# Tuning a minibinder for mannose-1-phosphate guanylyltransferase

The target is mannose-1-phosphate guanylyltransferase from Halobacteria, possibly just one domain of it.

Target sequence: MTHISTADLVDQLEQGTTNYLEVLSKDALSVELARYPNPEAKTAHKTDELYFIISGSGMVHVEDERYAVDEGDVIYVEQGSEHEFFDIEDKITALVVFASAEDTVLGHGL

Starting binder: MSIREQIRELERRREQLRRLFYYYIDMFLQNLGDEDLAFRYMQAVIETSEQMAEVRREIRRLERELAQ

In silico complex, binder last:
Amino acid sequence: MTHISTADLVDQLEQGTTNYLEVLSKDALSVELARYPNPEAKTAHKTDELYFIISGSGMVHVEDERYAVDEGDVIYVEQGSEHEFFDIEDKITALVVFASAEDTVLGHGL
Amino acid sequence: MSIREQIRELERRREQLRRLFYYYIDMFLQNLGDEDLAFRYMQAVIETSEQMAEVRREIRRLERELAQ
Repeated sequence: MTHISTADLVDQLEQGTTNYLEVLSKDALSVELARYPNPEAKTAHKTDELYFIISGSGMVHVEDERYAVDEGDVIYVEQGSEHEFFDIEDKITALVVFASAEDTVLGHGL
Repeated sequence: MSIREQIRELERRREQLRRLFYYYIDMFLQNLGDEDLAFRYMQAVIETSEQMAEVRREIRRLERELAQ
């Protein structure tokens, strides 16, 4: 069993100089903790993504739709969808799960 | 209970929900090898997220009432 503490990882991200930490990487998915704005962030990925908003606030667009972003939100982005955080109040920290739509560990229908 | 007291109580609940949000995320990530268990923890994350949103909306509503 792998021990994971989101609170500890947030502290590591805050103390470091990068805008993301790799948390977990397996065959079917990977997990990172990221902060935004992030010039390295891609606006579209080949996998489904789940964003767990750890802290911060702002806006996100997913294709042509815009949504408010607050701490505690869970945001699902389908593979290939263009998305970007904007109007960020200081920073947004999110835990991001990248998953294949075909080979989902989350196949029980999120 | 006064509006200010209601807001303070909701702020305490928000903090409790924030801790649960972290906990359920951690449990989800630690149990990815057990599909049924991972699914149940993800459901808990989503339910906690919905409760956090409700508390946030209520605090904003009460703050608007206080400003009137």

Every structure and binding effect here is computed, and however plausible, none has been measured.

## The target's N-terminus and strands

Problem: What happens when Q30S shortens a side chain in the binder's first helix and R56N removes a charge from its second?

Solution: The predicted effect is negative. S30 keeps Q30's hydrogen bond to the backbone of target I4 but no longer nestles against H3 and I4. N56 gives up R56's salt bridges to target D70 and D73 and its bond to the E71 backbone. Binder F28 also leaves target F52. Either mutation could contribute, and the starting design remains the parent sequence.

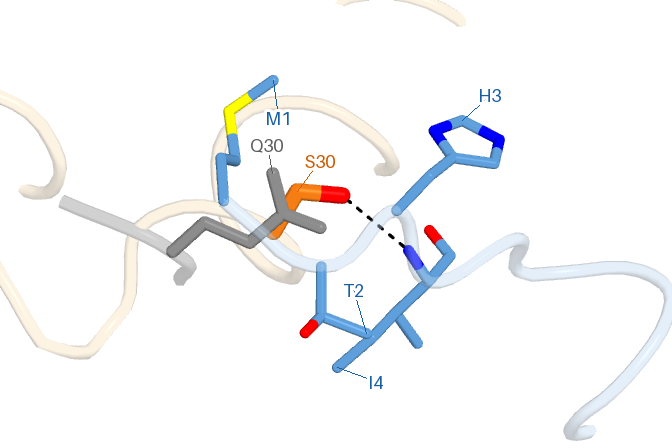
Q30S beside target H3 and I4, with the old side chain gray, the new one orange and target residues blue. The close-ups each come from a single predicted structure, whose polar contacts are dashed; only those that persist from model to model count as bonds in the text.

Problem: How does a candidate with I25W in the first helix and E35P in the second fare?

Solution: It is expected to be a much weaker binder, and no reliable complex emerges. I25 rests on target F52, where tryptophan may be too bulky. E35 only grazes target T104 and V105, but proline could alter the local backbone.

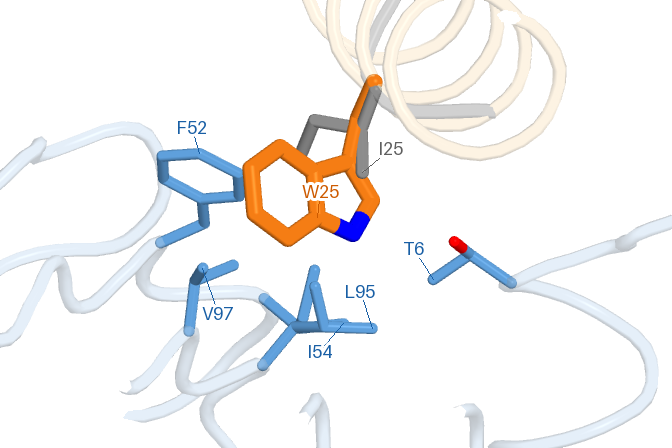
I25W near target F52, I54 and L95, overlaid on the parent's pose.

Problem: What do M42V and S49K, both in the second helix, do?

Solution: Their predicted effect is strongly negative, leaving the binder's placement uncertain. In the parent sequence, M42 reaches target L50, F52 and L110, and S49 hydrogen-bonds to the backbone of target G72. Valine may be too short for the first role and lysine too long for the second.

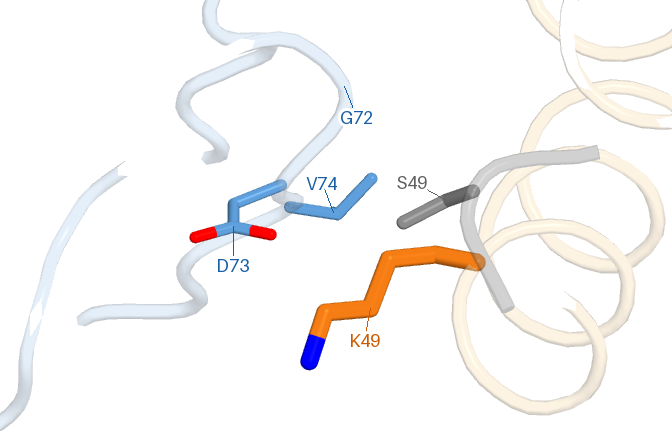
S49K beside target G72, D73 and V74.

Problem: What follows from removing polar groups with D26L in the first helix and S49G in the second?

Solution: A much weaker binder is expected, without a dependable docking arrangement. D26 hydrogen-bonds to both the side chain and backbone of target T6, which leucine cannot do. Glycine lacks the hydroxyl that S49 offers target G72, and it also tends to destabilize helices.

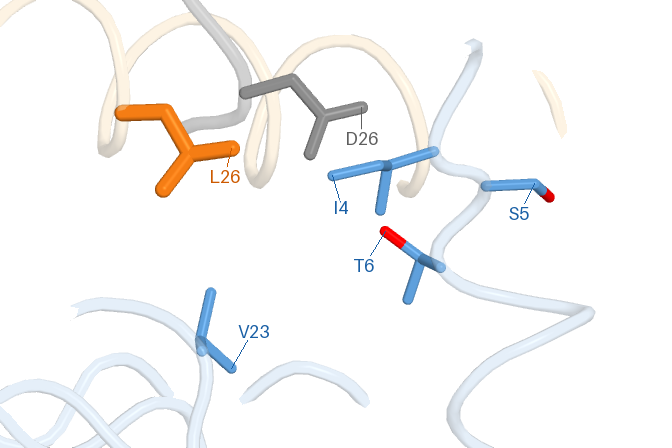
D26L near target S5 and T6.

## The binder's helices and connecting loop

Problem: What is the effect of R14K in the first helix together with Q43R in the second?

Solution: The predicted effect is positive, and this candidate becomes the parent sequence. Neither position holds a lasting contact with the target, before or after. Binder F28 gains a contact with target V31, but the contacts do not explain how the mutations help.

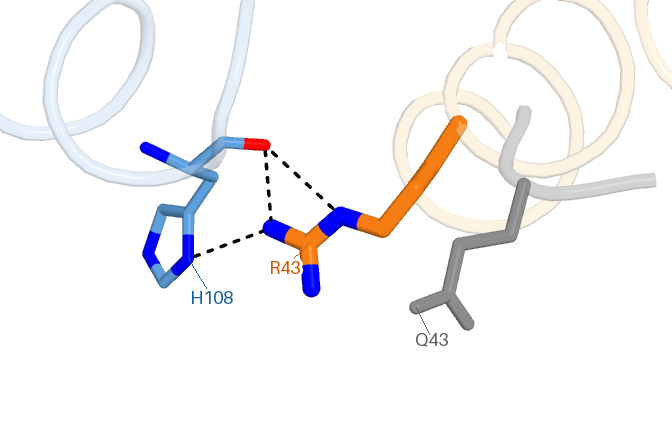
Q43R with target H108.

Problem: How does the first helix respond to R18E and Y22N?

Solution: This candidate is expected to be a far weaker binder, and its position is unresolved. R18 forms a salt bridge with target E71, which glutamate would probably repel. Y22 lies against target I54 and E71, hydrogen-bonding to E71 and the I54 backbone, and asparagine may lack the reach to do so.

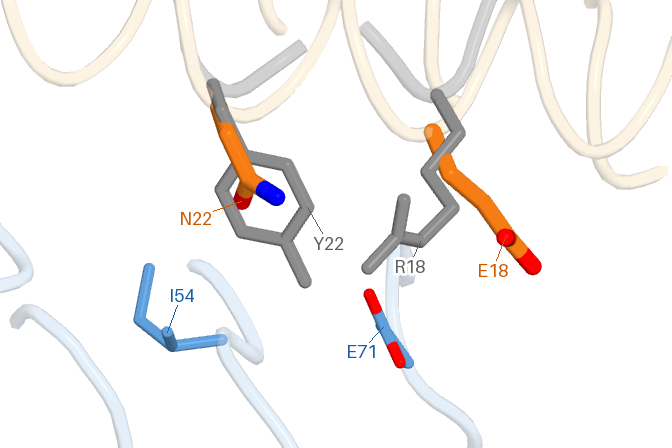
R18E and Y22N beside target I54 and E71.

Problem: What if I25N and L32D put polar side chains in the first helix and the loop after it?

Solution: The predicted effect is sharply negative, with no trustworthy bound structure. I25 covers target F52, while L32 meets target L24 and V31. These oily surfaces offer little to repay the cost of stripping water from an amide or a carboxylate, a likely reason for the loss.

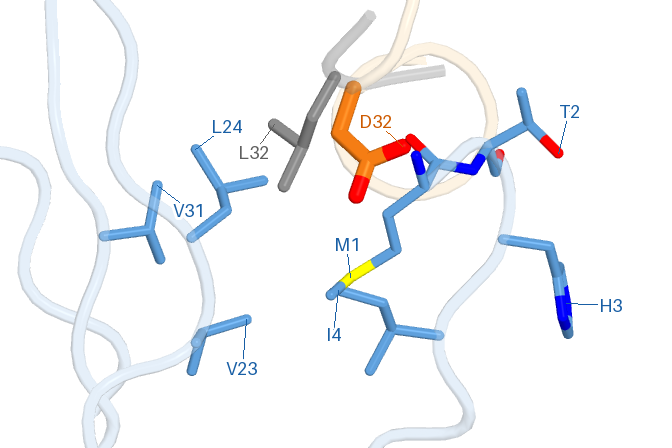
L32D near target V23, L24 and V31.

Problem: What comes of reversing a charge with D26K in the first helix and removing one with R56L in the second?

Solution: Expect a much weaker binder, whose placement cannot be settled. Lysine cannot accept hydrogen bonds from target T6 as D26 can. Leucine can reproduce neither R56's salt bridge to target D73 nor its bond to the E71 backbone. Two polar anchors are probably lost together.

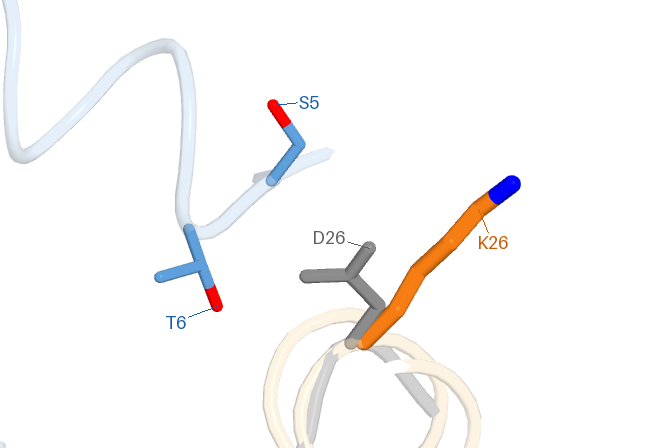
D26K beside target S5 and T6, overlaid on the parent's pose.

Problem: V45T adds a hydroxyl to the second helix and S49A removes one; what is the result?

Solution: The predicted effect is strongly negative, and no convincing complex forms. V45 touches target F52, a nonpolar neighbor that may suit threonine poorly. S49 now hydrogen-bonds to the backbones of target G72 and V74, which alanine's methyl group cannot do. Even small changes in shape can carry large changes in chemistry.

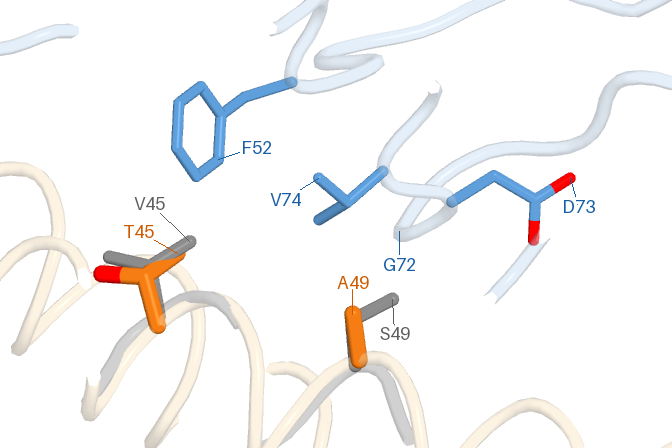
V45T and S49A near target F52, G72 and V74.

Problem: How do R18H and F28Y, both in the first helix, affect the design?

Solution: The candidate is expected to be a much weaker binder. F28 sits among target V31, F52, L95 and V97, whereas Y28 merely brushes V105 and L106, suggesting that this hydrophobic pocket disfavors the hydroxyl. H18 trades the salt bridge with target E71 for a bond to the I54 backbone. Binder Y22 loses its hydrogen bonds and shifts toward target T6 and A7.

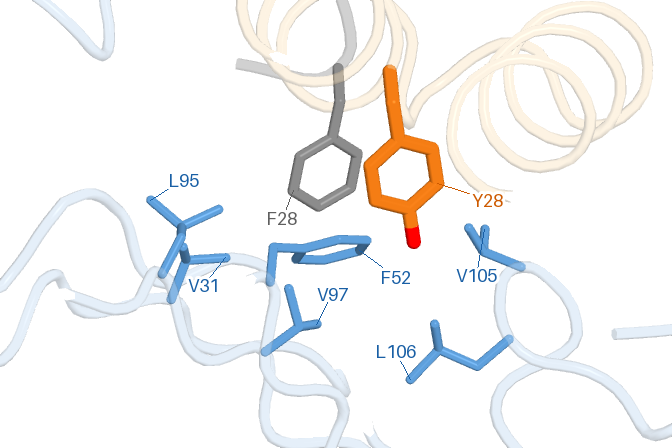
F28Y with target V31, F52, L95, V97, V105 and L106.

## The acidic patch and the rim

Problem: What do the conservative mutations M52L and R56K do in the second helix?

Solution: Their predicted effect is positive, making this candidate the new parent sequence. L52 lies against target G72, as methionine did. K56 keeps the bond to the target's E71 backbone and forms salt bridges with both D70 and D73, where the parent's arginine paired only with D73. A flexible cation seems to suit this acidic patch, though leucine may share the credit.

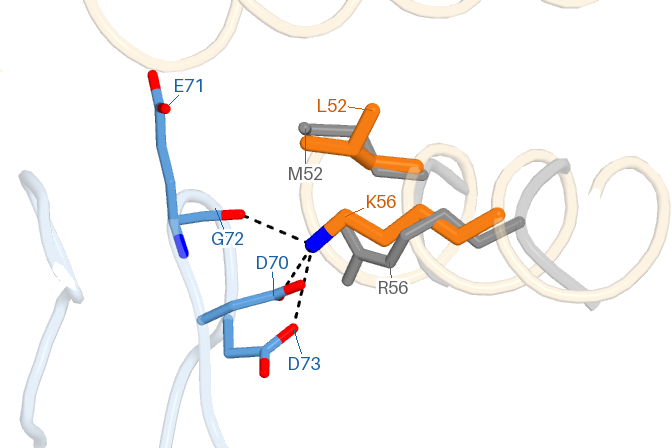
M52L and R56K beside target D70, E71, G72 and D73.

Problem: What changes with L20Y and Q30N in the first helix?

Solution: The predicted effect is neutral, so the parent sequence stays. Position 20 engages the target with neither side chain. Q30 only skims target H3 and I4, while N30 touches I4 and hydrogen-bonds to its backbone. Binder L29 loses contact with target L9, which may offset that gain.

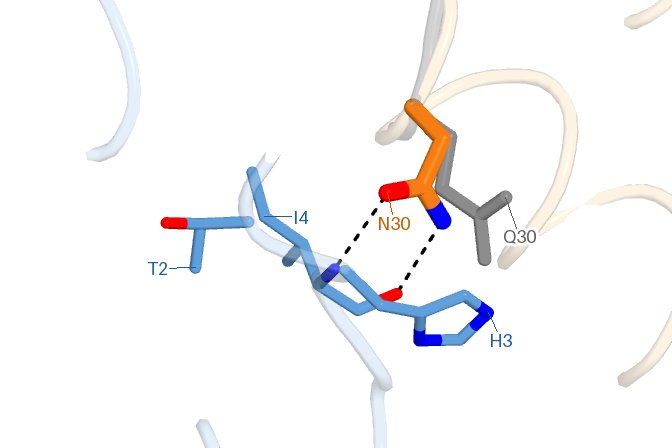
Q30N near target T2, H3 and I4.

Problem: What about exchanging an arginine in the first helix, R18L, while adding one in the second, Q51R?

Solution: This candidate is expected to be about as strong a binder as the parent sequence, which is retained. L18 still touches target E71 without the salt bridge, so that bridge appears dispensable here. Position 51 remains clear of the target. Elsewhere, binder I25 gains target I54, while Y22 and I46 lose close packing with target E71 and L110, respectively.

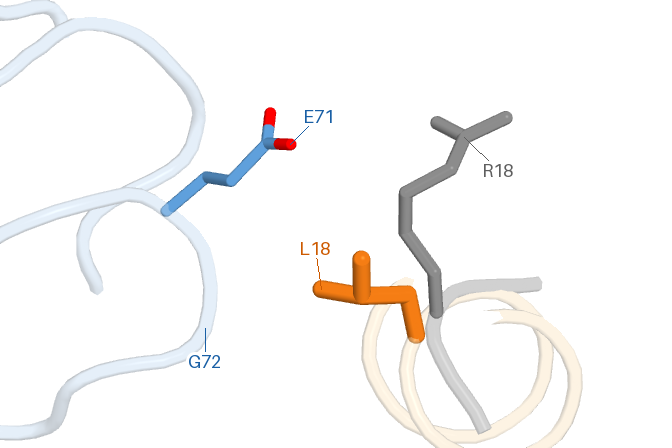
R18L beside target E71 and G72.

## The target's hydrophobic sheet

Problem: How does the design take a larger side chain in each helix, through I25Y and V45L?

Solution: The predicted effect is heavily negative, and the binding geometry becomes uncertain. I25 and V45 both press against target F52. Enlarging them together may overcrowd the space around that ring.

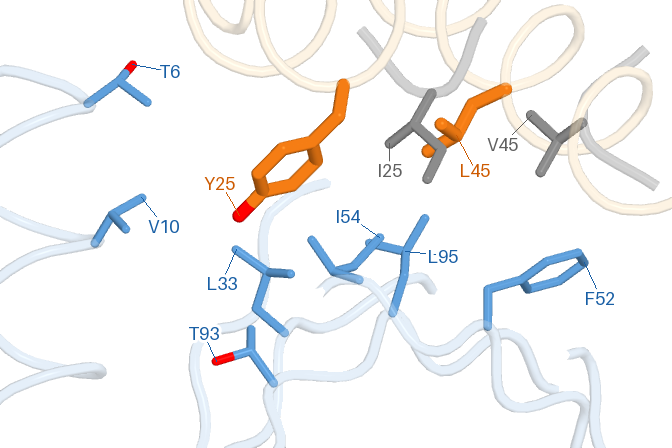
I25Y and V45L around target F52, with I54 and L95 nearby.

Problem: What do M42L and K56H bring to the second helix?

Solution: A far weaker binder is expected, with no reliable placement. M42 contacts target L50, and branched leucine may fit less well than slender methionine. Histidine is shorter than lysine and mostly neutral, so it probably cannot sustain the salt bridges to target D70 and D73.

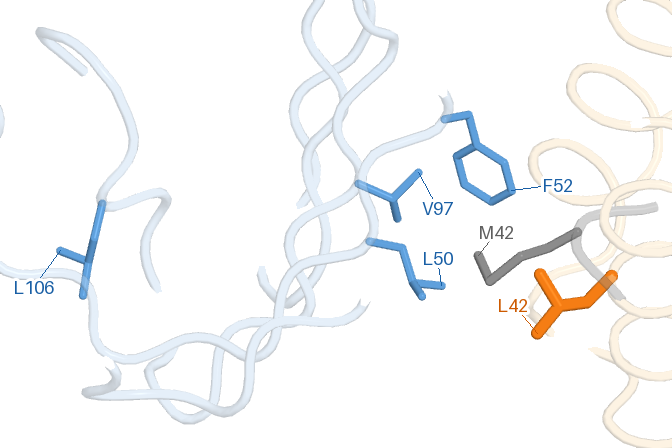
M42L near target L50, F52, V97 and L106.

Problem: What is the outcome of F21L in the first helix and M42D in the second?

Solution: The predicted effect is strongly negative, and the complex is poorly defined. F21 spreads over target F52, I53 and G72, a surface leucine would likely cover less fully. Aspartate would place a charge where M42 meets nonpolar target L50.

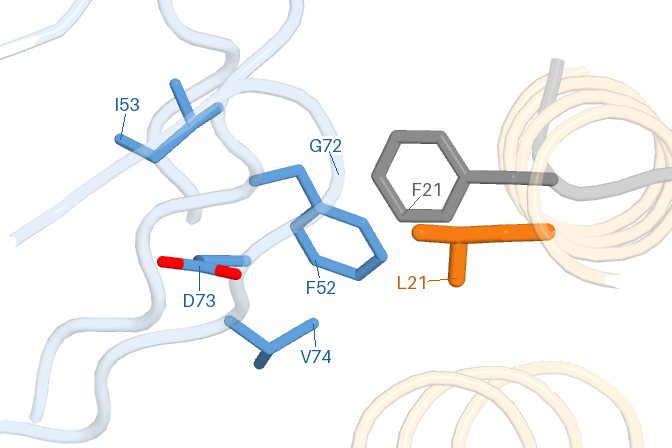
F21L beside target F52, I53 and G72.

Problem: How do Y22E and I25L, a turn apart in the first helix, play out?

Solution: The candidate is expected to be a weaker binder. E22 loses tyrosine's bonds and packing with target I54 and E71, making only glancing contact with T6. L25 keeps target F52 and adds T6, I54 and L95. However, binder F28 loses target V31 and F52, and M42 loses L50. New contacts at one position need not improve the whole interface.

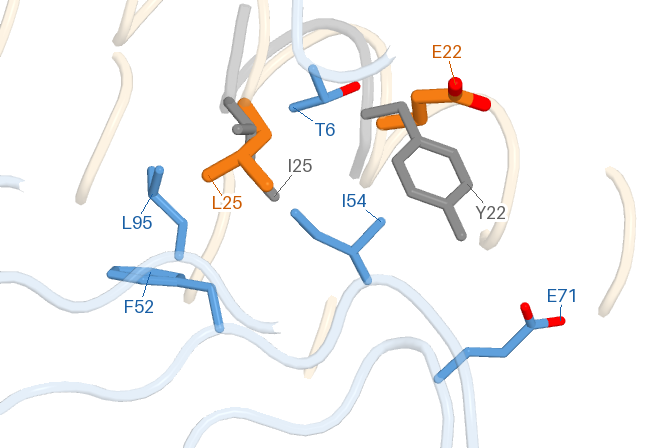
Y22E and I25L among target T6, F52, I54, E71 and L95.

Problem: What results from L32M in the loop combined with S49G in the second helix?

Solution: The predicted effect is steeply negative, without a credible bound arrangement. Methionine preserves the hydrophobic character that L32 presents to target L24 and V31, but glycine removes the hydroxyl bonded to the target's G72 and V74 backbones. Position 49 is the likelier cause, since every candidate altering it does very poorly, although none alters it alone.

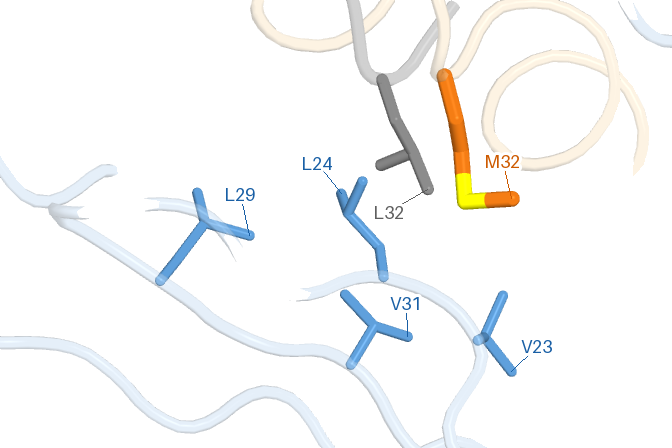
L32M near target L24, L29 and V31.

Problem: What happens with F21K in the first helix and F39Y in the second?

Solution: This candidate is expected to be a much weaker binder, and its docking is uncertain. Lysine replaces the ring covering target F52, I53 and G72, probably bringing charge into a nonpolar contact. Tyrosine adds a hydroxyl where F39 meets target V105, which may also cost something.

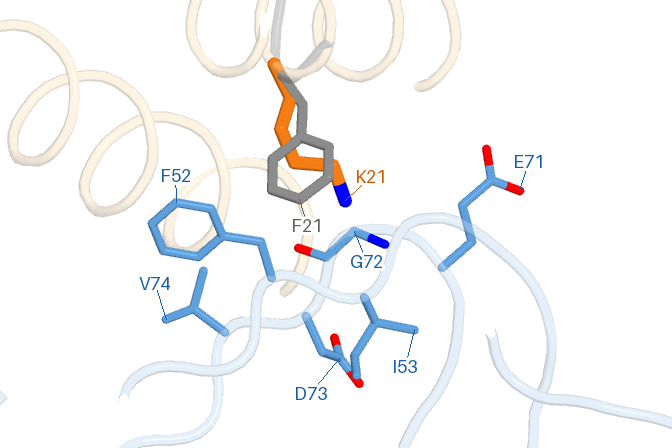
F21K near target F52, I53 and G72, overlaid on the parent's pose.

## What the target asks of a binder

The best design carries R14K, Q43R, M52L and R56K, and is expected to be a much stronger binder than the starting one.

Final binder: MSIREQIRELERRKEQLRRLFYYYIDMFLQNLGDEDLAFRYMRAVIETSEQLAEVKREIRRLERELAQ

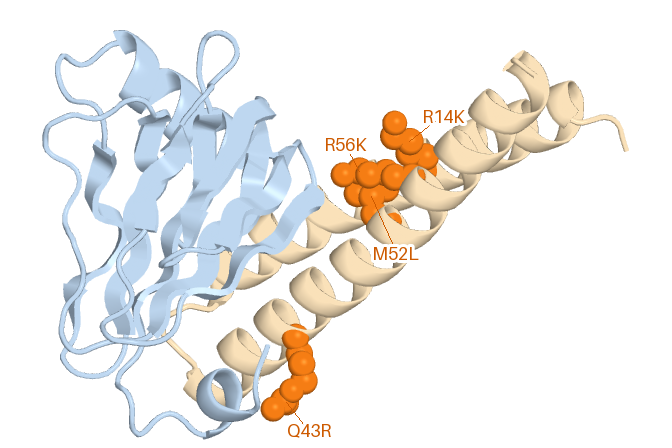
The final complex, with the target pale blue, the binder pale orange and side chains that differ from the start as orange spheres.

Because the mutations come in pairs, each position's preference is an inference. The predictions favor a closely fitted hydrophobic center, with binder F21, I25, F28 and V45 around target F52. Binder L29, L32, F39, M42, I46 and L52 extend that nonpolar surface.

Around it, they favor precise polar partners: aspartate at 26 for target T6, tyrosine at 22 for target I54 and E71, serine at 49 for the target's G72 and V74 backbones, and a long cation, lysine in the best design, at 56 for target D70 and D73. Positions 14, 20, 43 and 51 appear more tolerant, as does 30, and 18 accepts arginine or leucine.

The predictions argue against charges or added hydroxyls in the hydrophobic center, bulky rings at 25, glutamate or histidine at 18, and any mutation that strips the polar anchors at 22, 26, 49 or 56.